The target is an AMMECR1 domain-containing protein from Chrysiogenaceae, and the sequence used here may be just one domain of it. The site centers on a strand near its C-terminus, with neighboring loops and the N-terminal stretch alongside. The binder is a nanobody of 125 residues.

Target sequence: MEVLQTEYDIPDLRVGLFVTLIKGGQLRGCIGTFLEQPLDQNLQSMACAAAFNDHRFPVLKRDEFDELRIEVTLMSSAFPIKAEDVEVGRHGLIITMGHHKGVLLPQVAVDHRWDRSAFIEHTCIKAGLPAQAYTQSNCCIEAFEAVIVGEEN

Starting nanobody: QVQLVESGGGSVQAGGSLRLSCAASGSTVSNYVMGWFRQAPGKEREGVAALINFLSGAYYANSVKGRFTVSLDNAKNTVYLQMNSLKPEDTALYYCAAMEKTNRIVNSPSSYDYWGQGTQVTVSA

The two are predicted to dock like this:
Amino acid sequence: MEVLQTEYDIPDLRVGLFVTLIKGGQLRGCIGTFLEQPLDQNLQSMACAAAFNDHRFPVLKRDEFDELRIEVTLMSSAFPIKAEDVEVGRHGLIITMGHHKGVLLPQVAVDHRWDRSAFIEHTCIKAGLPAQAYTQSNCCIEAFEAVIVGEEN
Amino acid sequence: QVQLVESGGGSVQAGGSLRLSCAASGSTVSNYVMGWFRQAPGKEREGVAALINFLSGAYYANSVKGRFTVSLDNAKNTVYLQMNSLKPEDTALYYCAAMEKTNRIVNSPSSYDYWGQGTQVTVSA
């Protein structure tokens, strides 16, 4: 956490972010928010949530602290995008239609080797929508970009 | 696709300054995270600084923070690395790189998709 604050100069930034905790090369917690709040506030909140409120994992114990590697994903603001302009490996997607909302990070499409159409379709499915929902006039496609800040092994 | 050409390297005495330029063509640099890397003989390429345009932010390795500054001139489509208070340990081949795919580690060479050929910086005691 101090490395982020000392090596990165992101002035006056309100930013959505994810905190990922890794122990022994394995996911130990990952919680984030798209709510754009001051970096320090979001970082503290999401780090605590990843450590203590990720219900997939036990509450983080004090003796685990020294074994953790921490990654922070910093996200741009979302912007509207046309389906044909989506770039796999660059964009994360947010699809919204009515009360349905789904989000996929950029690496998900890369990891699954999806093309543009598959990426969009799976984001619709993540939102609880039919795969082709993005073709409807009331379906909003937004994109965002991200970087990961953290220590390499 | 973007092509990157570094310039501005050279020899300087310790305590001196140099400004490296990374001229880009084929695409607009503000669309990328733009990184500066360096490689000294017998060492691995290491991240020095980066310009994170979509956050209006920058990264600096601890060894250069306070001495080096990244900046952008949109009109010239050029990224700069201003290097002040240079030390002999700053001697290296300096590279400019562009990150097209995202959600990657800022200071890792493997995160960057396009690379320049490098420009030599030599700092004598």

All structures and outcomes here come from computational prediction, and none was measured. Numbering runs sequentially along each chain, with no antibody scheme.

At the start, the nanobody's CDR3 forms backbone hydrogen bonds with target Gly89, Ala146 and Ile148. CDR2 covers a largely hydrophobic patch around target Leu74 and Val147 and, with nearby framework, meets the N-terminal stretch. Every swap is made in the nanobody, and each trial is built on and compared with the best design so far.

Trial 1 combines Phe54Pro, Thr102Lys and Asn103Tyr. In CDR2, Phe54 lies against target Ser76 and Glu145 through Val147. In CDR3, Thr102 hydrogen-bonds to the backbone of target Gly89 and Arg90, and Asn103 to target Gln107 and Ala146. The set is predicted to be strongly unfavorable for binding. Pro54 has no lasting contact, Lys102 loses the threonine's bonds, and Tyr103 trades its backbone partner, Ala146, for Gly89. Losing both the aromatic cover and the threonine's grip probably hurts.

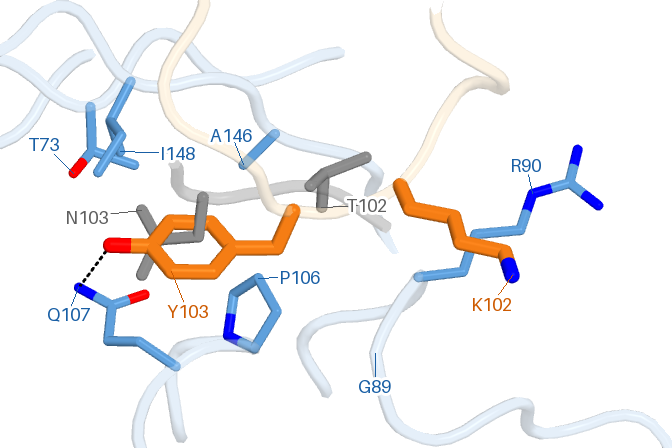
Asn103Tyr and Thr102Lys near target Gly89, Arg90, Gln107 and Ala146, with old side chains gray, new ones orange and target residues blue. Each close-up shows one of several predicted models, with close polar atoms joined by dashes; the discussion ignores those that don't recur across predictions.

Trial 2 tries Ile52Val, Thr102Trp and Arg104Glu. Ile52 touches target Val147, Thr102 holds the target's Gly89 loop, and Arg104 pairs backbone to backbone with target Ile148. I'd call this a heavy loser for predicted binding. The model cannot place the nanobody reliably, so there are no contacts to interpret. Tryptophan may be too bulky for the threonine's spot.

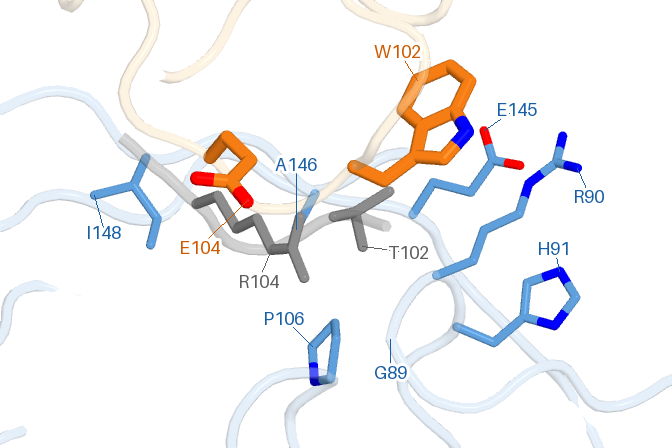
Thr102Trp and Arg104Glu with target Gly89, Arg90, Glu145 and Ile148.

Trial 3 brings Phe54Trp, Asn103Ser and Asn107Tyr. Phe54 and Asn103 both meet the target strand at Ala146, while Asn107 only grazes target Gly150 and Glu152. Here's my read: probably no real difference in predicted affinity, so the starting design stays. Trp54 covers the same patch plus target Leu74 and Met75, Ser103 keeps the asparagine's bonds, and Tyr107 reaches target Tyr8. Some backbone bonds to the target's N-terminal stretch disappear, perhaps offsetting the added packing.

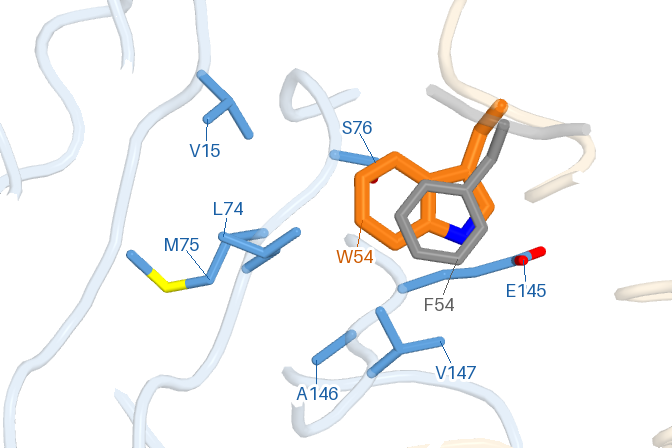
Phe54Trp beside target Leu74, Met75, Ser76 and Val147.

Trial 4 makes Asn103Pro, Arg104Gly and Ile105Leu, all at CDR3 residues that contact target Ile148. The predicted effect on binding is unfavorable. Gly104 keeps its backbone bond and Leu105 adds target Val149, but Pro103 loses the bonds to target Gln107 and Ala146. Proline has no backbone NH to donate, and glycine may loosen the loop.

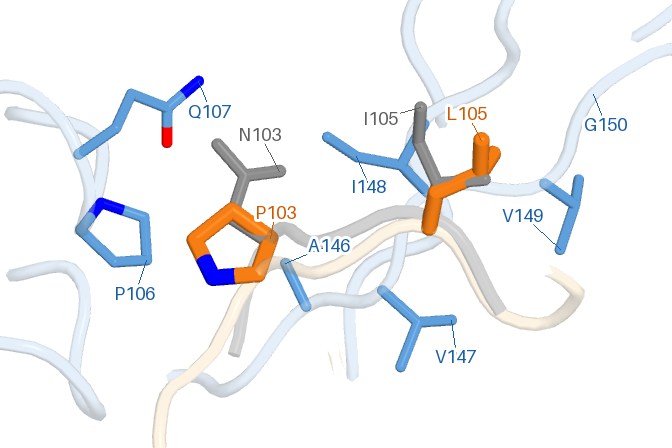
Asn103Pro and Ile105Leu with target Pro106, Gln107, Ala146 and Ile148.

Trial 5 tests Ile52Glu, Thr102Glu and Arg104Trp, whose original residues touch target Val147, Arg90 and Ile148 respectively. My guess from the prediction is that this greatly weakens binding. No trustworthy complex emerges. A carboxylate would be a poor neighbor for the target's valine, though any of these swaps could be responsible.

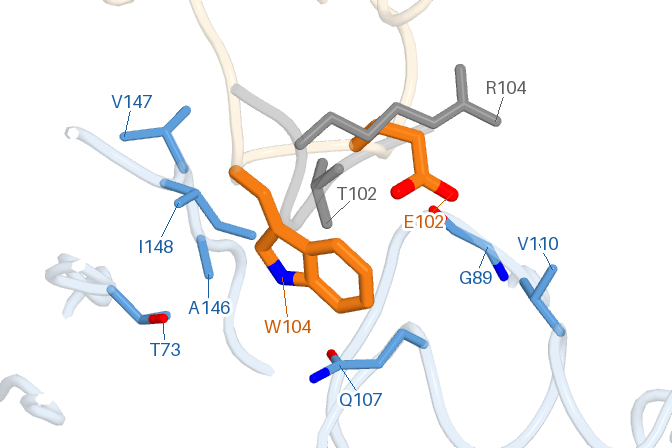
Arg104Trp and Thr102Glu, laid onto the earlier design's pose, near target Gly89, Gln107 and Ile148.

Trial 6 groups Phe54Asp, Ser56Leu and Asn103Asp. Phe54 covers the target strand, Ser56 has no regular partner, and Asn103 bonds to target Gln107 and Ala146. The combination is predicted to be unfavorable for binding. The nanobody shifts, and both aspartates largely withdraw, while Leu56 takes over part of the phenylalanine's patch. These fairly nonpolar surfaces probably offer little to repay burying a charge.

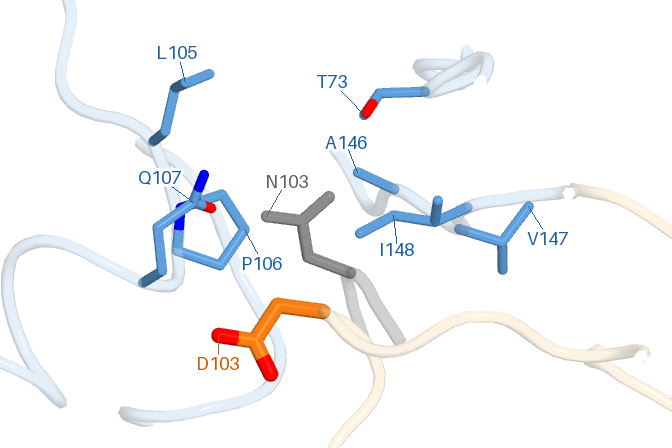
Asn103Asp near target Pro106, Gln107, Ala146 and Ile148.

Trial 7 introduces Lys101Arg, Asn103Ala and Asn107Leu in CDR3. Lys101 rests on target Gly89, Asn103 sits by target Pro106 and Gln107, and Asn107 brushes target Gly150 and Glu152. I'd call this a winner for predicted binding, and all three swaps carry forward. Ala103 keeps the backbone bond to target Ala146 and fits against Pro106 and Gln107, suggesting that the asparagine's side-chain bond is dispensable. Arg101 and Leu107 make only glancing contact, so the source of the gain is unclear.

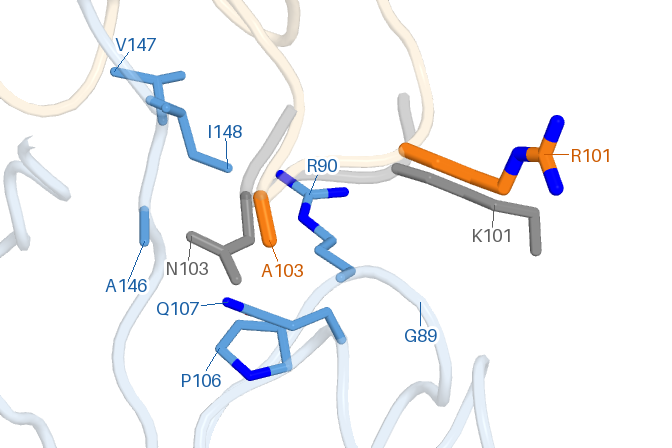
Asn103Ala and Lys101Arg with target Gly89, Arg90, Pro106 and Gln107.

Trial 8 changes CDR2 with Ile52Thr, Phe54Leu and Tyr59Met. Ile52 and Phe54 share target Val147, and Tyr59 now lies on target Tyr8, Ile10 and Val149. My read is a probable loss in predicted affinity. Thr52 still touches Val147, but Leu54 loses Val147 and Met75, and Met59 loses Ile10. The nanobody's Thr102 also gives up its bonds to the target's Gly89 loop. Thinner hydrophobic coverage is a plausible cause.

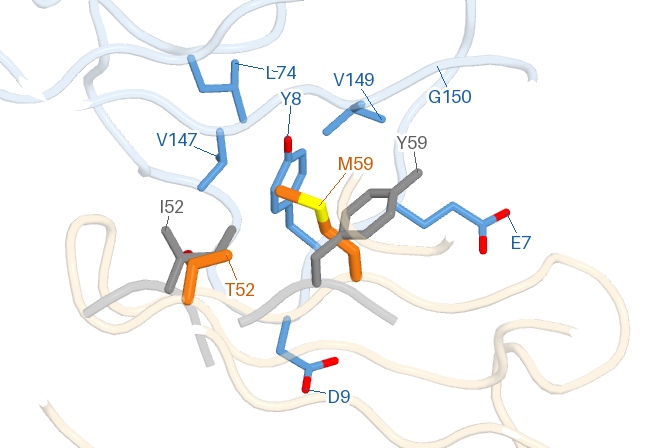
Tyr59Met and Ile52Thr near target Tyr8, Leu74, Val147 and Val149.

Trial 9 takes Ile52Val, Leu107Arg and Pro109Gln. Ile52 contacts target Val147, while Leu107 and Pro109 just skim target Glu152. The computed effect on binding is unfavorable. Val52 keeps its contact, Arg107 forms a salt bridge with target Glu7, and Gln109 finds no partner. The contacts explain little here, although removing the proline might make CDR3 floppier.

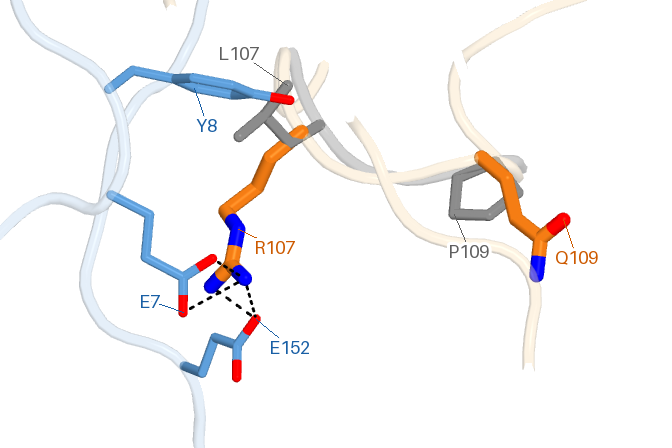
Leu107Arg and Pro109Gln with target Glu7, Tyr8 and Glu152.

Trial 10 joins Ile52Val, Ala103Val and Leu107Phe. Ile52 sits on target Val147, Ala103 bonds to the backbone of target Ala146, and Leu107 is at the fringe by target Glu152. My guess is that predicted binding is essentially unchanged, and the trial 7 design stays. The nanobody shifts: Val103 bonds to target Gly89 instead, Phe107 meets target Tyr8, and Val52 stays on Val147. Valine seems tolerable at 52, which points toward the other swaps in trials 2 and 9.

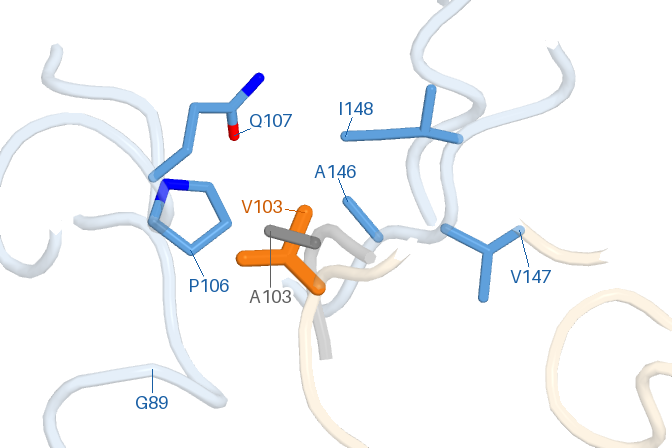
Ala103Val among target Gly89, Pro106, Gln107 and Ala146.

Trial 11 applies Asn31Leu, Phe54Leu and Ser108Ile. Phe54 covers target Met75, Ser76 and the strand, whereas Asn31 in CDR1 and Ser108 lightly touch target Arg90 and Glu152 respectively. The set is predicted to be very unfavorable for binding. The model settles on no dependable arrangement. Losing the ring may contribute, as may putting greasy side chains beside charged target residues.

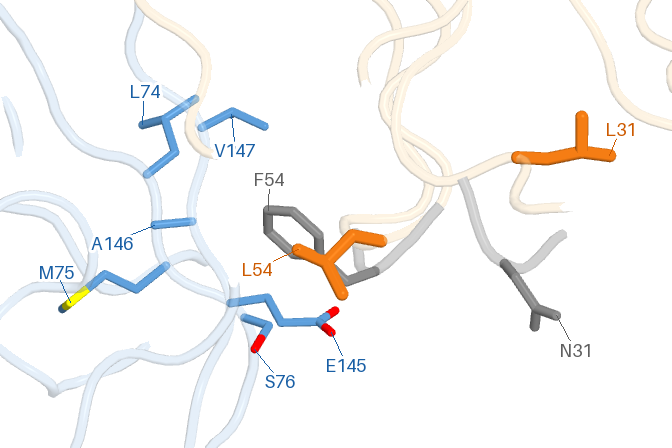
Phe54Leu and Asn31Leu, with target Met75, Ser76, Glu145 and Val147.

Trial 12 uses Arg104Phe, Val106Trp and Ser108Asn. Arg104 and Val106 both pair with the backbone of target Ile148, and Ser108 is near target Glu152. I'd call it a major loser for predicted binding. The placement is too uncertain to read, but large rings could plausibly disturb that close backbone pairing.

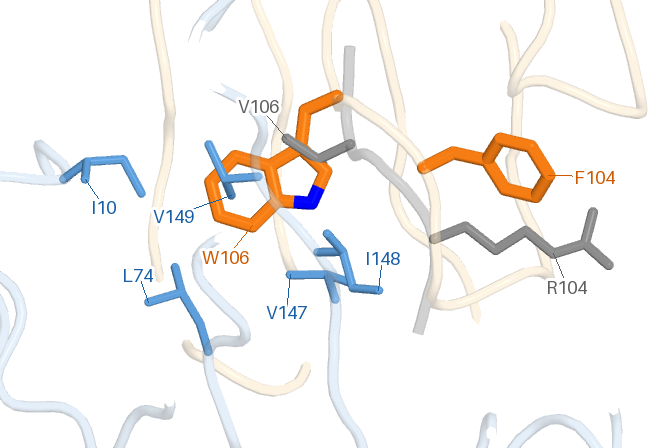
Val106Trp and Arg104Phe beside target Ile10, Leu74 and Val147 through Val149.

Trial 13 pairs Phe54Asn with Arg104Asn, replacing the ring over target Val147 and a residue bonded to target Ile148. Here's my read: probably a large loss in predicted affinity. Asn104 preserves the backbone bond, while Asn54 exchanges its broad packing for a hydrogen bond to target Glu145. That looks like a poor trade, though the arginine may matter in ways its contacts don't show.

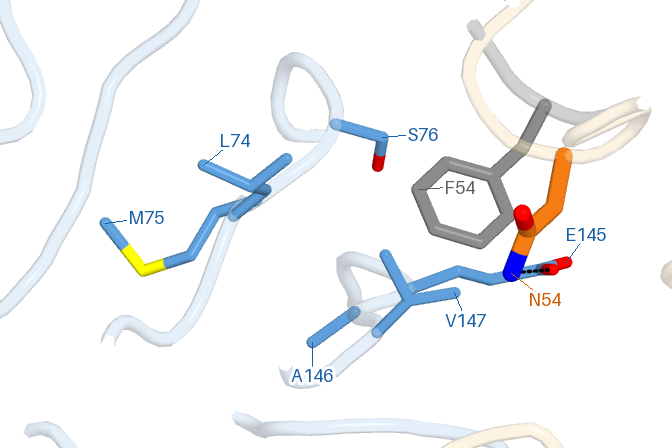
Phe54Asn near target Ser76, Glu145, Ala146 and Val147.

Trial 14 combines Leu55Tyr, Ala103Ile and Pro109Gly. Leu55 nestles among target Leu13, Val15 and Leu74, Ala103 bonds to target Ala146, and Pro109 grazes target Glu152. The modelled effect on binding is sharply unfavorable. Tyr55 trades Val15 for target Ile10, and Gly109 makes no stable contact. Ile103 packs more widely but loses its backbone bond, as does neighboring Thr102 with target Gly89. Since valine was tolerated at 103, isoleucine may be just too large, or the other swaps may be to blame.

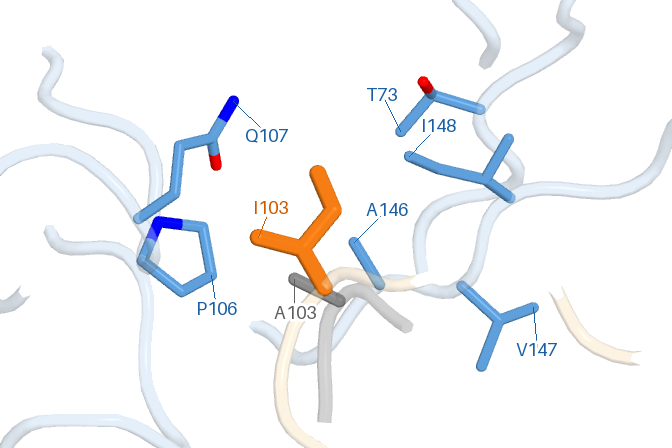
Ala103Ile with target Pro106, Gln107, Ala146 and Ile148.

Trial 15 makes Asn31Asp and Leu107Asn, the latter restoring the starting residue. Asn31 and Leu107 have only slight contact with target Arg90 and Glu152 respectively. My guess from the model is that the pair strengthens binding, and both swaps are kept. Asn107 hydrogen-bonds to the backbone of target Gly150, while Asp31 has no consistent partner. The nanobody also shifts, so that its framework Arg19 forms a salt bridge with target Glu7 and its Leu51 meets target Ile10. The gain may owe as much to this new seating as to the asparagine's bond.

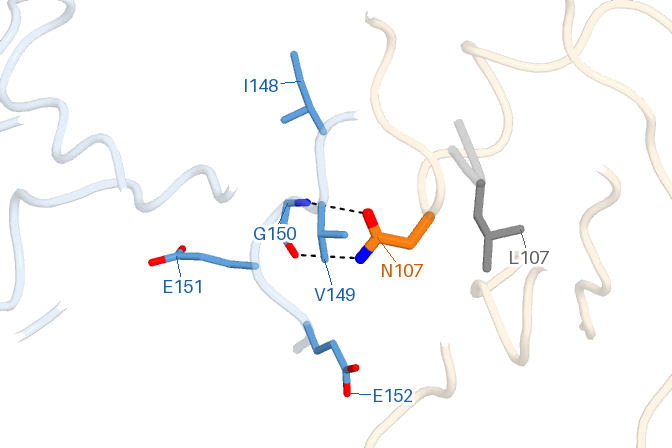
Leu107Asn beside target Val149, Gly150 and Glu152.

Trial 16 tries Asn53Pro, Ser56Arg and Ile105Tyr. Asn53 has no regular contact, Ser56 brushes target Pro11, and Ile105 lies on target Ile148. The set is predicted to be favorable for binding and carries forward. Tyr105 keeps Ile148, extends over target Gly150 through Glu152, and hydrogen-bonds to target Arg69 and Glu71. Pro53 and Arg56 hardly engage the target. A ring with a polar tip suits this mixed surface, making tyrosine the likeliest contributor, though it was not tested alone.

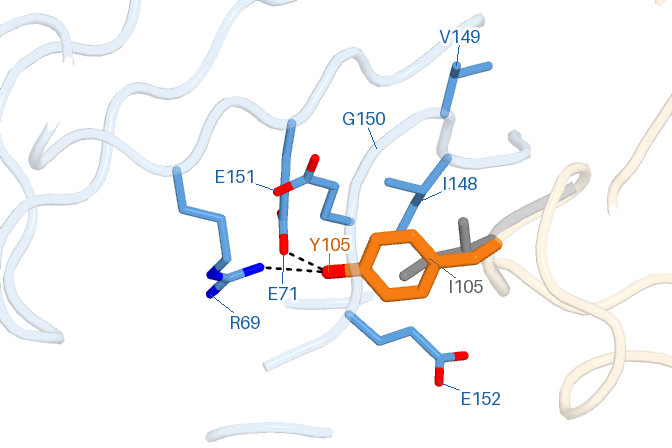
Ile105Tyr with target Arg69, Glu71, Ile148 and Glu152.

The trial 16 design is the best overall, with a confidently modelled interface and far better predicted binding than the start. It carries Asn31Asp, Asn53Pro, Ser56Arg, Lys101Arg, Asn103Ala and Ile105Tyr.

Final nanobody: QVQLVESGGGSVQAGGSLRLSCAASGSTVSDYVMGWFRQAPGKEREGVAALIPFLRGAYYANSVKGRFTVSLDNAKNTVYLQMNSLKPEDTALYYCAAMERTARYVNSPSSYDYWGQGTQVTVSA

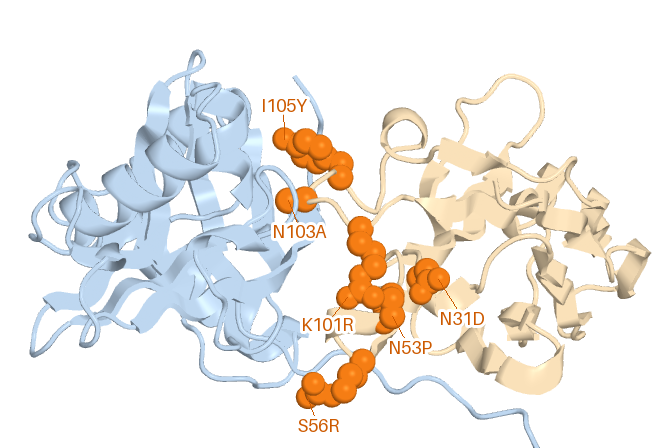
The whole final complex, with the target pale blue, the nanobody pale orange and side chains that differ from the start as orange spheres.

The predictions favor a CDR3 that runs along the target's strand, with nanobody Arg104 and Val106 paired to the backbone of target Ile148. They favor a small residue at 103, where the final alanine touches target Pro106 and bonds to Gly89. Tyrosine at 105 reaches target Arg69 and Glu71, while polar Asn107, Ser108 and Ser110 meet target Gly150 and Glu152. Arg101 forms a salt bridge with target Glu145, though it also sits near the like charge of target Arg90.

In CDR2, the predictions favor an aromatic ring at 54 and an aliphatic residue at 52 over target Val147, with Leu55 and Tyr59 covering the hydrophobic surface around target Leu13. The framework also contributes in the final model, with nanobody Val70 and Leu72 pairing with the backbone of target Ile10 and Tyr8.

The changes to avoid, on these predictions, are nonaromatic residues at 54, proline, aspartate or bulk beyond valine at 103, and the replacements tried for Thr102, Arg104 and Pro109. Because the swaps always came in groups, these are patterns across trials and do not establish the effect of any single residue.